Target, osmotically inducible protein C: MQTYQVRVERVDAQHARAFVRSYALELGARRADTEAGFNPVETLLAATGACLLTSLQFVAETSRIPLDDARVELEATRQDKPPILTRIHYNLHLQSPAPQERLQQLVALAQRNSTVLQTLAQAVELEGTWEVVP

Starting nanobody, numbered sequentially along the chain: DVQLVESGGGLVQPGGSLRLSCAASGFIESIYGMGWFRQAPGKEREFIGSINWNGRMTFYAVSEKGRFTISRDNSKNTLYLQMNSLRPEDTAVYYCAALVIEDFSASYYWGQGTLVTVSS

All structures and binding outcomes here come from computed predictions, with nothing measured.

Binder M57, in CDR2, rests against target Q111, A121 and L126. Is the M57->L variant predicted to be a stronger binder?

Result: No, it is modelled as weaker, so the starting nanobody remains the parent sequence. Leucine reaches the same target residues, leaving the loss unexplained by contacts, though flexible methionine may fit them better.

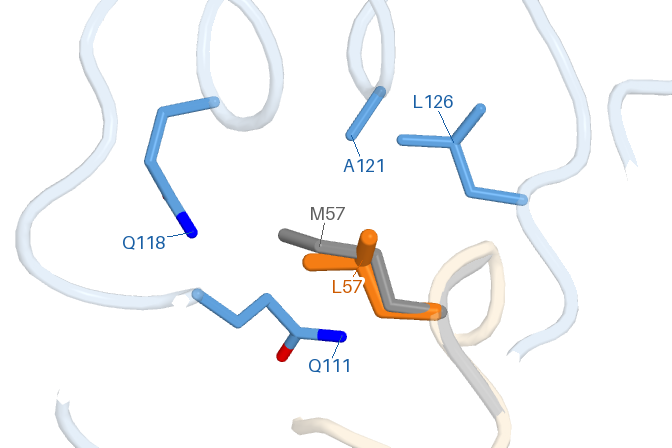
M57->L, with the old side chain in gray, the new one in orange, and target Q111, Q118, A121 and L126 in blue. Each close-up shows one of several predicted models, with close polar atoms joined by dashes; the discussion ignores those that don't recur across predictions.

In the binder's CDR3, I101 touches target L109 and R112, and Y108 lies against target E101 and Q105. Would I101->L with Y108->H be considered affinity-maturing?

Result: No, predicted affinity stays flat, and neither mutation is kept. L101 adds target A108, H108 hydrogen-bonds to target Q104 and Q105, and the loop's backbone gains bonds to target R112. Losses elsewhere, including the bond from binder S50 to target Q104, may offset these gains.

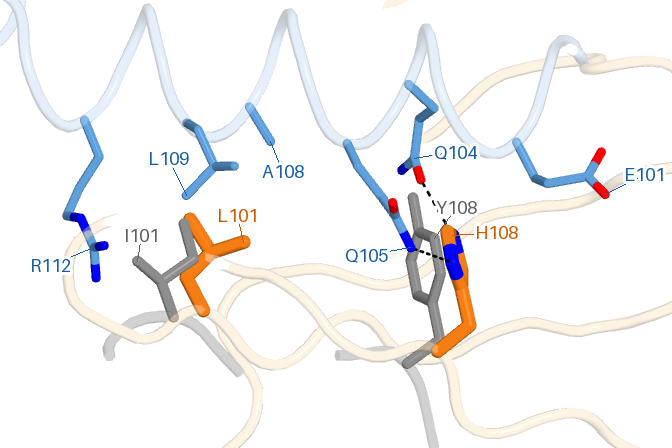
I101->L and Y108->H beside target E101, Q104, Q105, A108, L109 and R112.

Binder Y32, in CDR1, hydrogen-bonds to target Q111 and Q118 and leans on R112. Gain, loss or no change from Y32->R?

Result: A large predicted loss. The design cannot be placed on the target with confidence, so its contacts are unknown. Replacing a ring with a positive charge beside target R112 plausibly trades packing for repulsion.

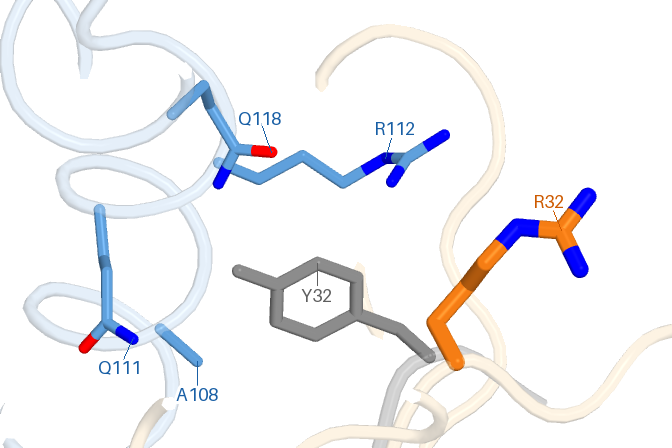
Y32->R with target A108, Q111, R112 and Q118.

Binder F59, in CDR2, sits among target Y90, Q104, V107, Q111, G128 and W130. How does F59->Y change affinity for the target?

Result: It is expected to leave affinity about unchanged, and the parent sequence stands. Tyrosine hydrogen-bonds to target Y90 and the backbone of V107 but no longer packs against Q104 or W130. The new bonds may only repay the cost of taking a hydroxyl out of water.

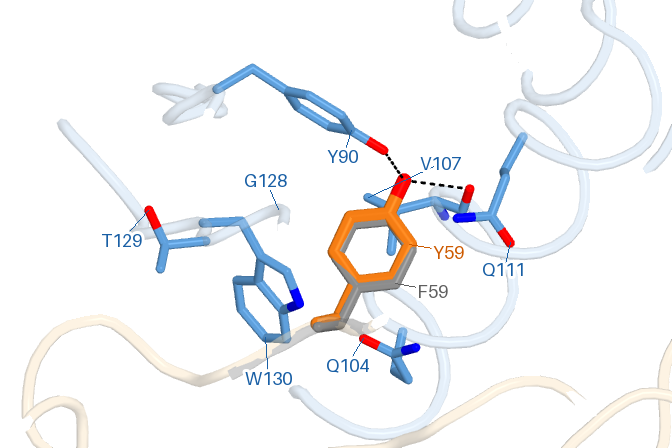
F59->Y among target Y90, Q104, V107, Q111, G128 and W130.

Binder N54, in CDR2, only grazes target A121. Is the N54->L variant predicted to bind more strongly?

Result: No, it is computed to be weaker. Leucine finds no lasting contact, although binder R56 now rests on target A121. A hydrophobic side chain with nothing to cover may suit this loop less well than polar asparagine.

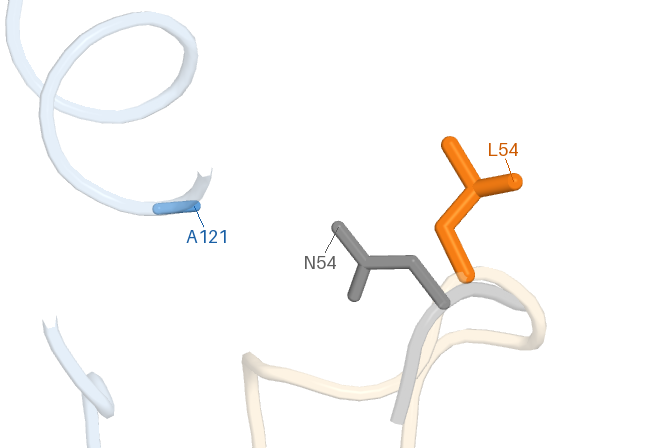
N54->L with target A121.

Binder Y32 engages target Q111, R112 and Q118, while binder Y108 contacts target E101 and Q105. Would Y32->Q with Y108->L count as affinity maturation?

Result: No, the pair sharply erodes predicted affinity, and no reliable bound arrangement emerges. Both mutations remove an aromatic ring from a target helix. The earlier Y32->R design casts suspicion on position 32, but the two effects cannot be separated here.

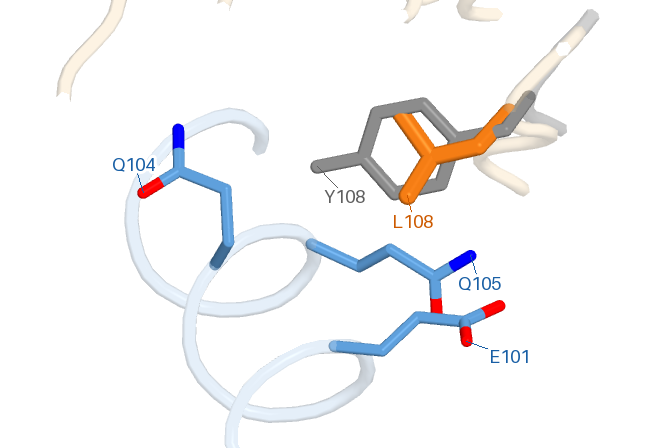
Y108->L beside target E101, Q104 and Q105.

Binder T58, in CDR2, pairs its backbone with that of target strand residues L126 and G128. Gain, loss or no change from T58->V?

Result: A predicted loss. The backbone bonds survive, while binder R56 stops packing against target A123. Valine is close to threonine in shape, so the missing hydroxyl may matter, though the contacts do not show how.

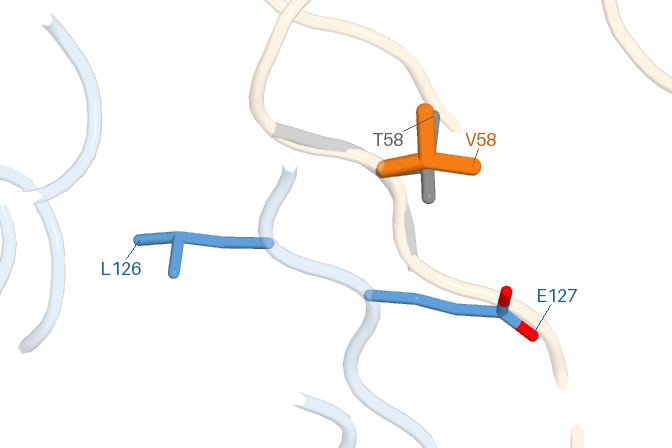
T58->V alongside target L126 and E127.

The ring of binder F59 spans target helix residues Q104, V107 and Q111 and strand residues Y90, G128 and W130. How does F59->V change affinity?

Result: It raises predicted affinity, and this design becomes the parent sequence. Valine touches only target V107, but binder Y60 and V62 gain backbone hydrogen bonds with target W130. The smaller side chain, which favors an extended backbone, probably lets the two chains pair along a longer stretch.

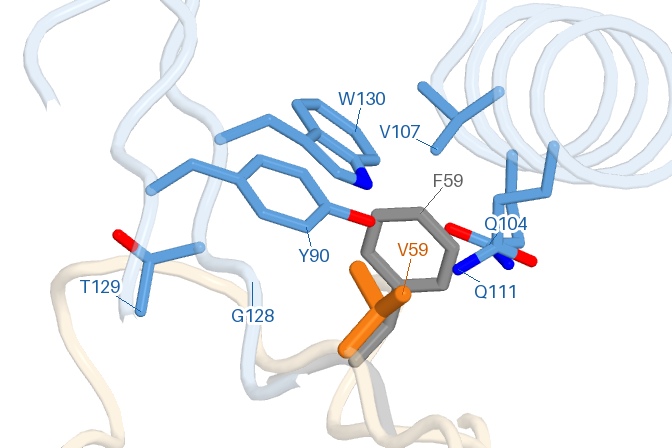
F59->V among target Y90, Q104, V107, Q111, G128 and W130.

In CDR3, binder I101 now covers target A108, L109 and R112, and binder A106 sits against target Q105 and L109. Is the design with I101->L and A106->R predicted to be a stronger binder?

Result: No, it is modelled as weaker. L101 gives up target A108, R106 exchanges its packing for a backbone hydrogen bond to target Q105, and binder F104 loses target T62. The loop seems to sit less snugly, though neither mutation can be blamed alone.

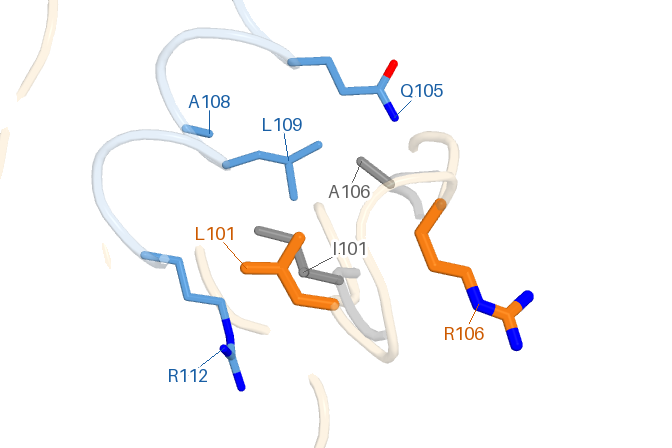
I101->L and A106->R with target Q105, A108, L109 and R112.

Binder N52, in CDR2, makes no consistent contact with the target. Would N52->T be considered an affinity-maturing change?

Result: Yes, it matures predicted affinity and joins F59->V in the parent sequence. Threonine only brushes target Q111, too little to explain the gain. Its branched side chain might help shape CDR2.

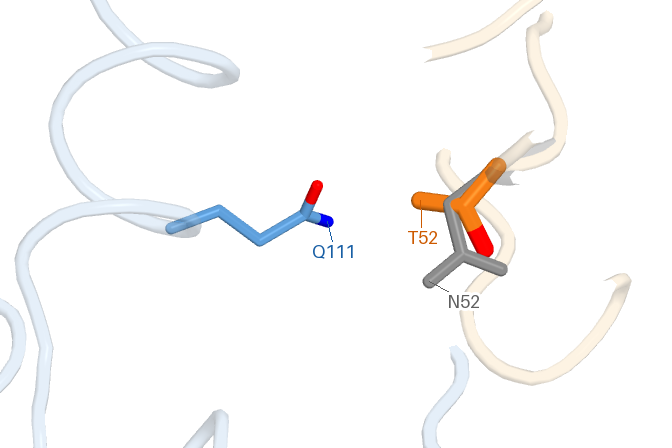
N52->T near target Q111.

Binder V59 now contacts target V107 and G128. With T52 in place, is there a gain, loss or no change from V59->F?

Result: A predicted loss, so valine stays. The ring touches much more of the target, adding Y90, L92, Q111, T129 and W130, while binder I101 loses target A108. Its bulk may shift how the rest of the binder sits, a reminder that more contact need not mean a better fit.

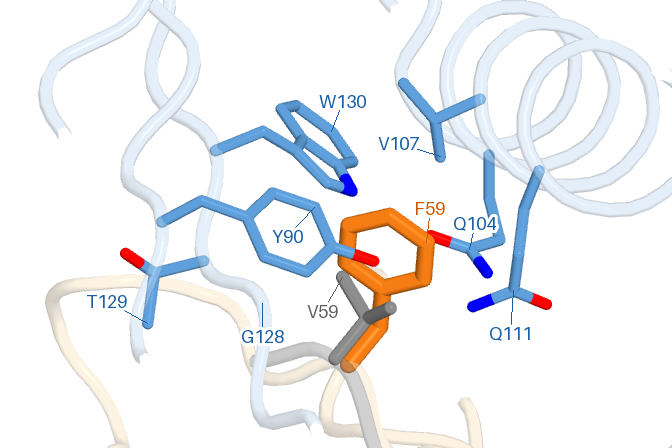
V59->F among target Y90, V107, Q111, G128, T129 and W130.

Binder F104, in CDR3, lies on target F58, V59 and T62, and its backbone hydrogen-bonds to target S63. How does F104->L change affinity?

Result: Computed affinity is about the same, and the mutation is not kept. Leucine retains target F58, T62 and the bond to S63, but misses target V59. This helical patch appears to accept a hydrophobic side chain without requiring a ring.

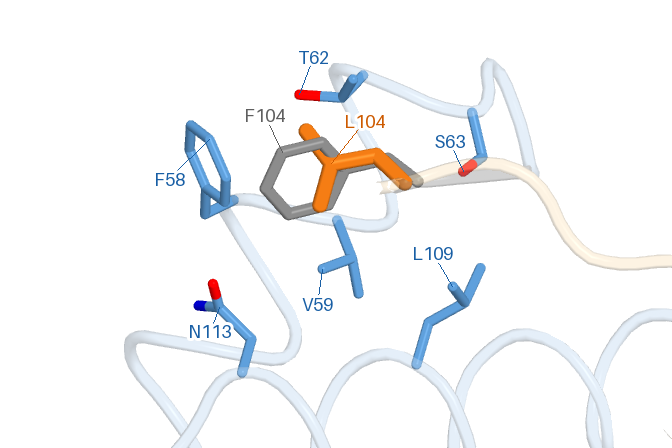
F104->L with target F58, V59, T62 and S63.

Binder Y32 now lies across target A108, Q111 and R112, with a hydrogen bond to Q111. Is the Y32->V variant expected to bind more strongly?

Result: No, it is predicted to be far weaker. Valine scarcely reaches target R112, and binder I101 loses target A108. Hydrophobic character alone seems unable to replace tyrosine's reach, flat face and hydroxyl.

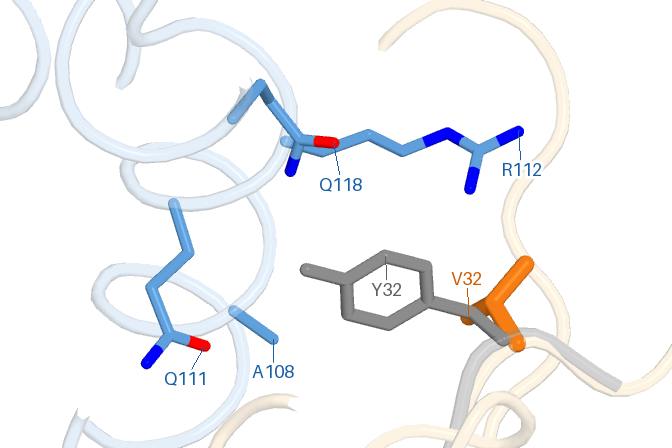
Y32->V beside target A108, Q111, R112 and Q118.

Binder W53, in CDR2, has no stable target contact, while binder Y108 rests on target E101 and Q105. Would W53->R with Y108->N be considered affinity-maturing?

Result: Yes, predicted affinity improves, and both mutations enter the parent sequence. N108 hydrogen-bonds to target E101 and Q104, and binder W110 settles against target E101, although binder S50 and A106 lose their bonds to target Q104 and Q105, respectively. A small amide plausibly suits this polar stretch of helix. R53 finds no steady partner but could help indirectly, so the credit belongs to the pair.

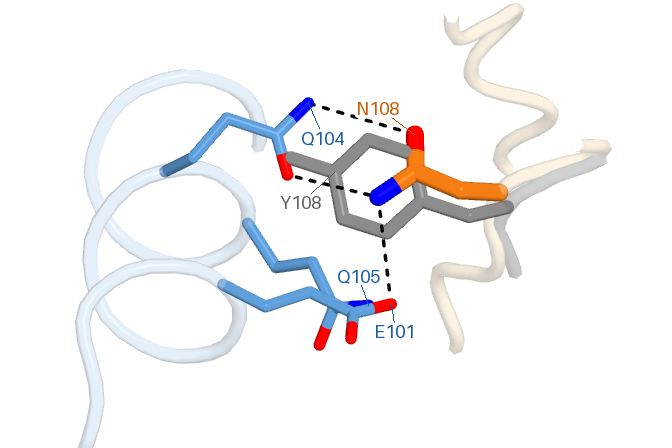
Y108->N with target E101, Q104 and Q105.

Binder D103, in CDR3, hydrogen-bonds to target R112 through its backbone. Gain, loss or no change from D103->S?

Result: No appreciable change is predicted, and D103 stays. Serine makes the same backbone bond, which suggests that the negative charge contributes little.

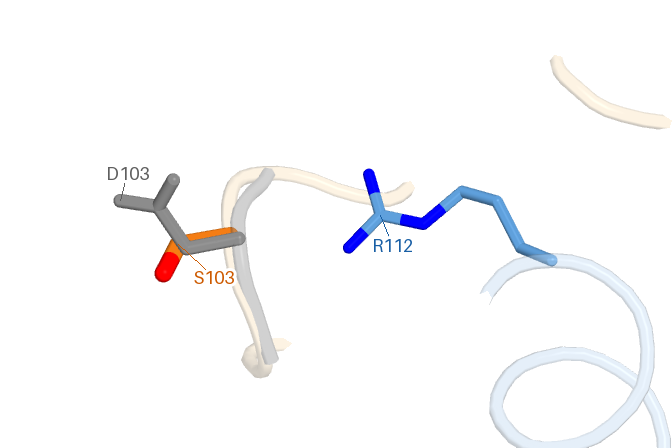
D103->S near target R112.

In CDR3, binder L99 lightly touches target Q104, Q105 and A108, while binder F104 covers target F58, V59 and T62. How does L99->D with F104->Q change affinity?

Result: The pair greatly lowers predicted affinity. Binder Q104 keeps the backbone bond to target S63 but loses the packing, D99 remains in marginal contact, and binder N108 loses its bond to target E101. Uncovering the hydrophobic patch and placing a charge near the interface could each be costly, and this design does not distinguish them.

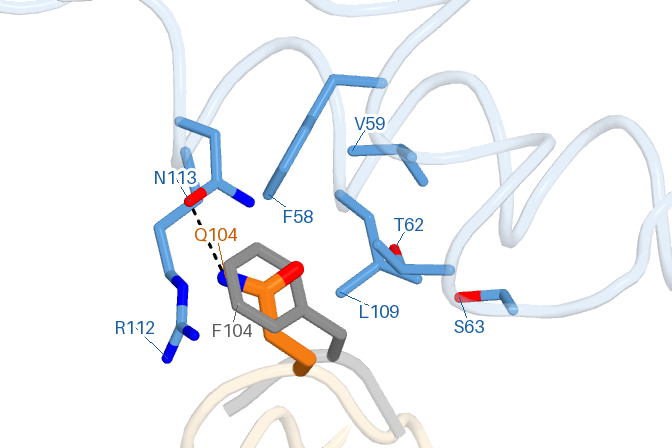
F104->Q with target F58, V59, T62 and S63.

In CDR2, binder R56 rests on target A121, hydrogen-bonds to its backbone, and pairs main chains with target L126. Binder M57 touches target Q111, A121 and L126. Is the design with R56->G and M57->S predicted to be a stronger binder?

Result: No, it is modelled as weaker. G56 keeps only the backbone pairing, and S57 trades packing for a hydrogen bond to target Q111. Binder Y32 loses its own bond to Q111 and its contact with target A108. Together, the short residues probably leave this surface poorly covered.

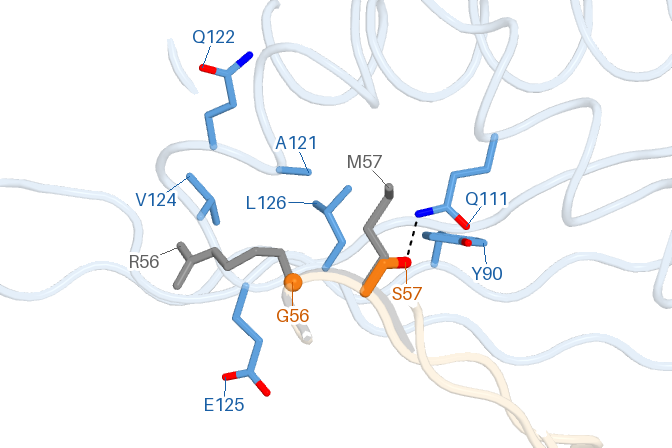
R56->G and M57->S with target Y90, Q111, A121, Q122 and L126.

The best design overall carries N52->T, W53->R, F59->V and Y108->N. It is predicted to bind far better than the starting nanobody, through a confidently modelled interface.

Final sequence: DVQLVESGGGLVQPGGSLRLSCAASGFIESIYGMGWFRQAPGKEREFIGSITRNGRMTVYAVSEKGRFTISRDNSKNTLYLQMNSLRPEDTAVYYCAALVIEDFSASNYWGQGTLVTVSS

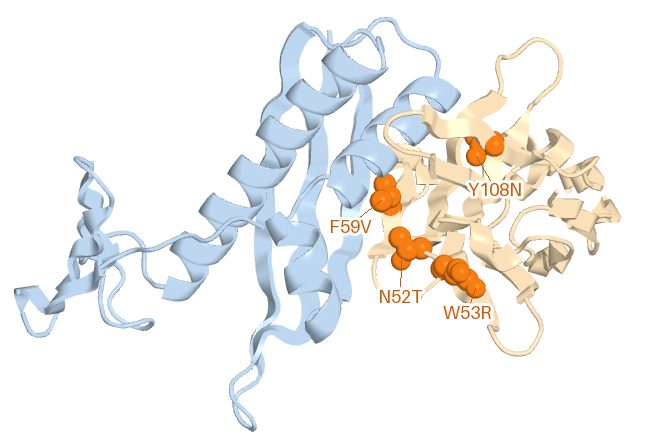
The whole final complex, with the target in pale blue, the binder in pale orange, and side chains that differ from the start as orange spheres.

The predictions favor a binder that pairs its backbone, at positions 56, 58, 60 and 62, with the target strand running from L126 to W130. Along this stretch they prefer methionine to leucine at 57, threonine to valine at 58, and compact valine to an aromatic ring at 59. Nearby, threonine is favored at binder position 52 and asparagine over leucine at 54, despite little direct contact.

Against the target's helices, the predictions favor binder Y32 over target Q111 and R112, and a sizeable hydrophobic residue, phenylalanine or leucine, at binder position 104 over target F58 and T62. Binder I101 and A106 supply close packing around target L109. Binder N108 offers hydrogen bonds to target E101 and Q104, though its benefit is seen only together with R53.

The clearest things to avoid are replacing binder Y32 and making binder positions 99 and 104 polar together. Shortening both 56 and 57, or combining L101 with a bulky R106, also lowers predicted affinity.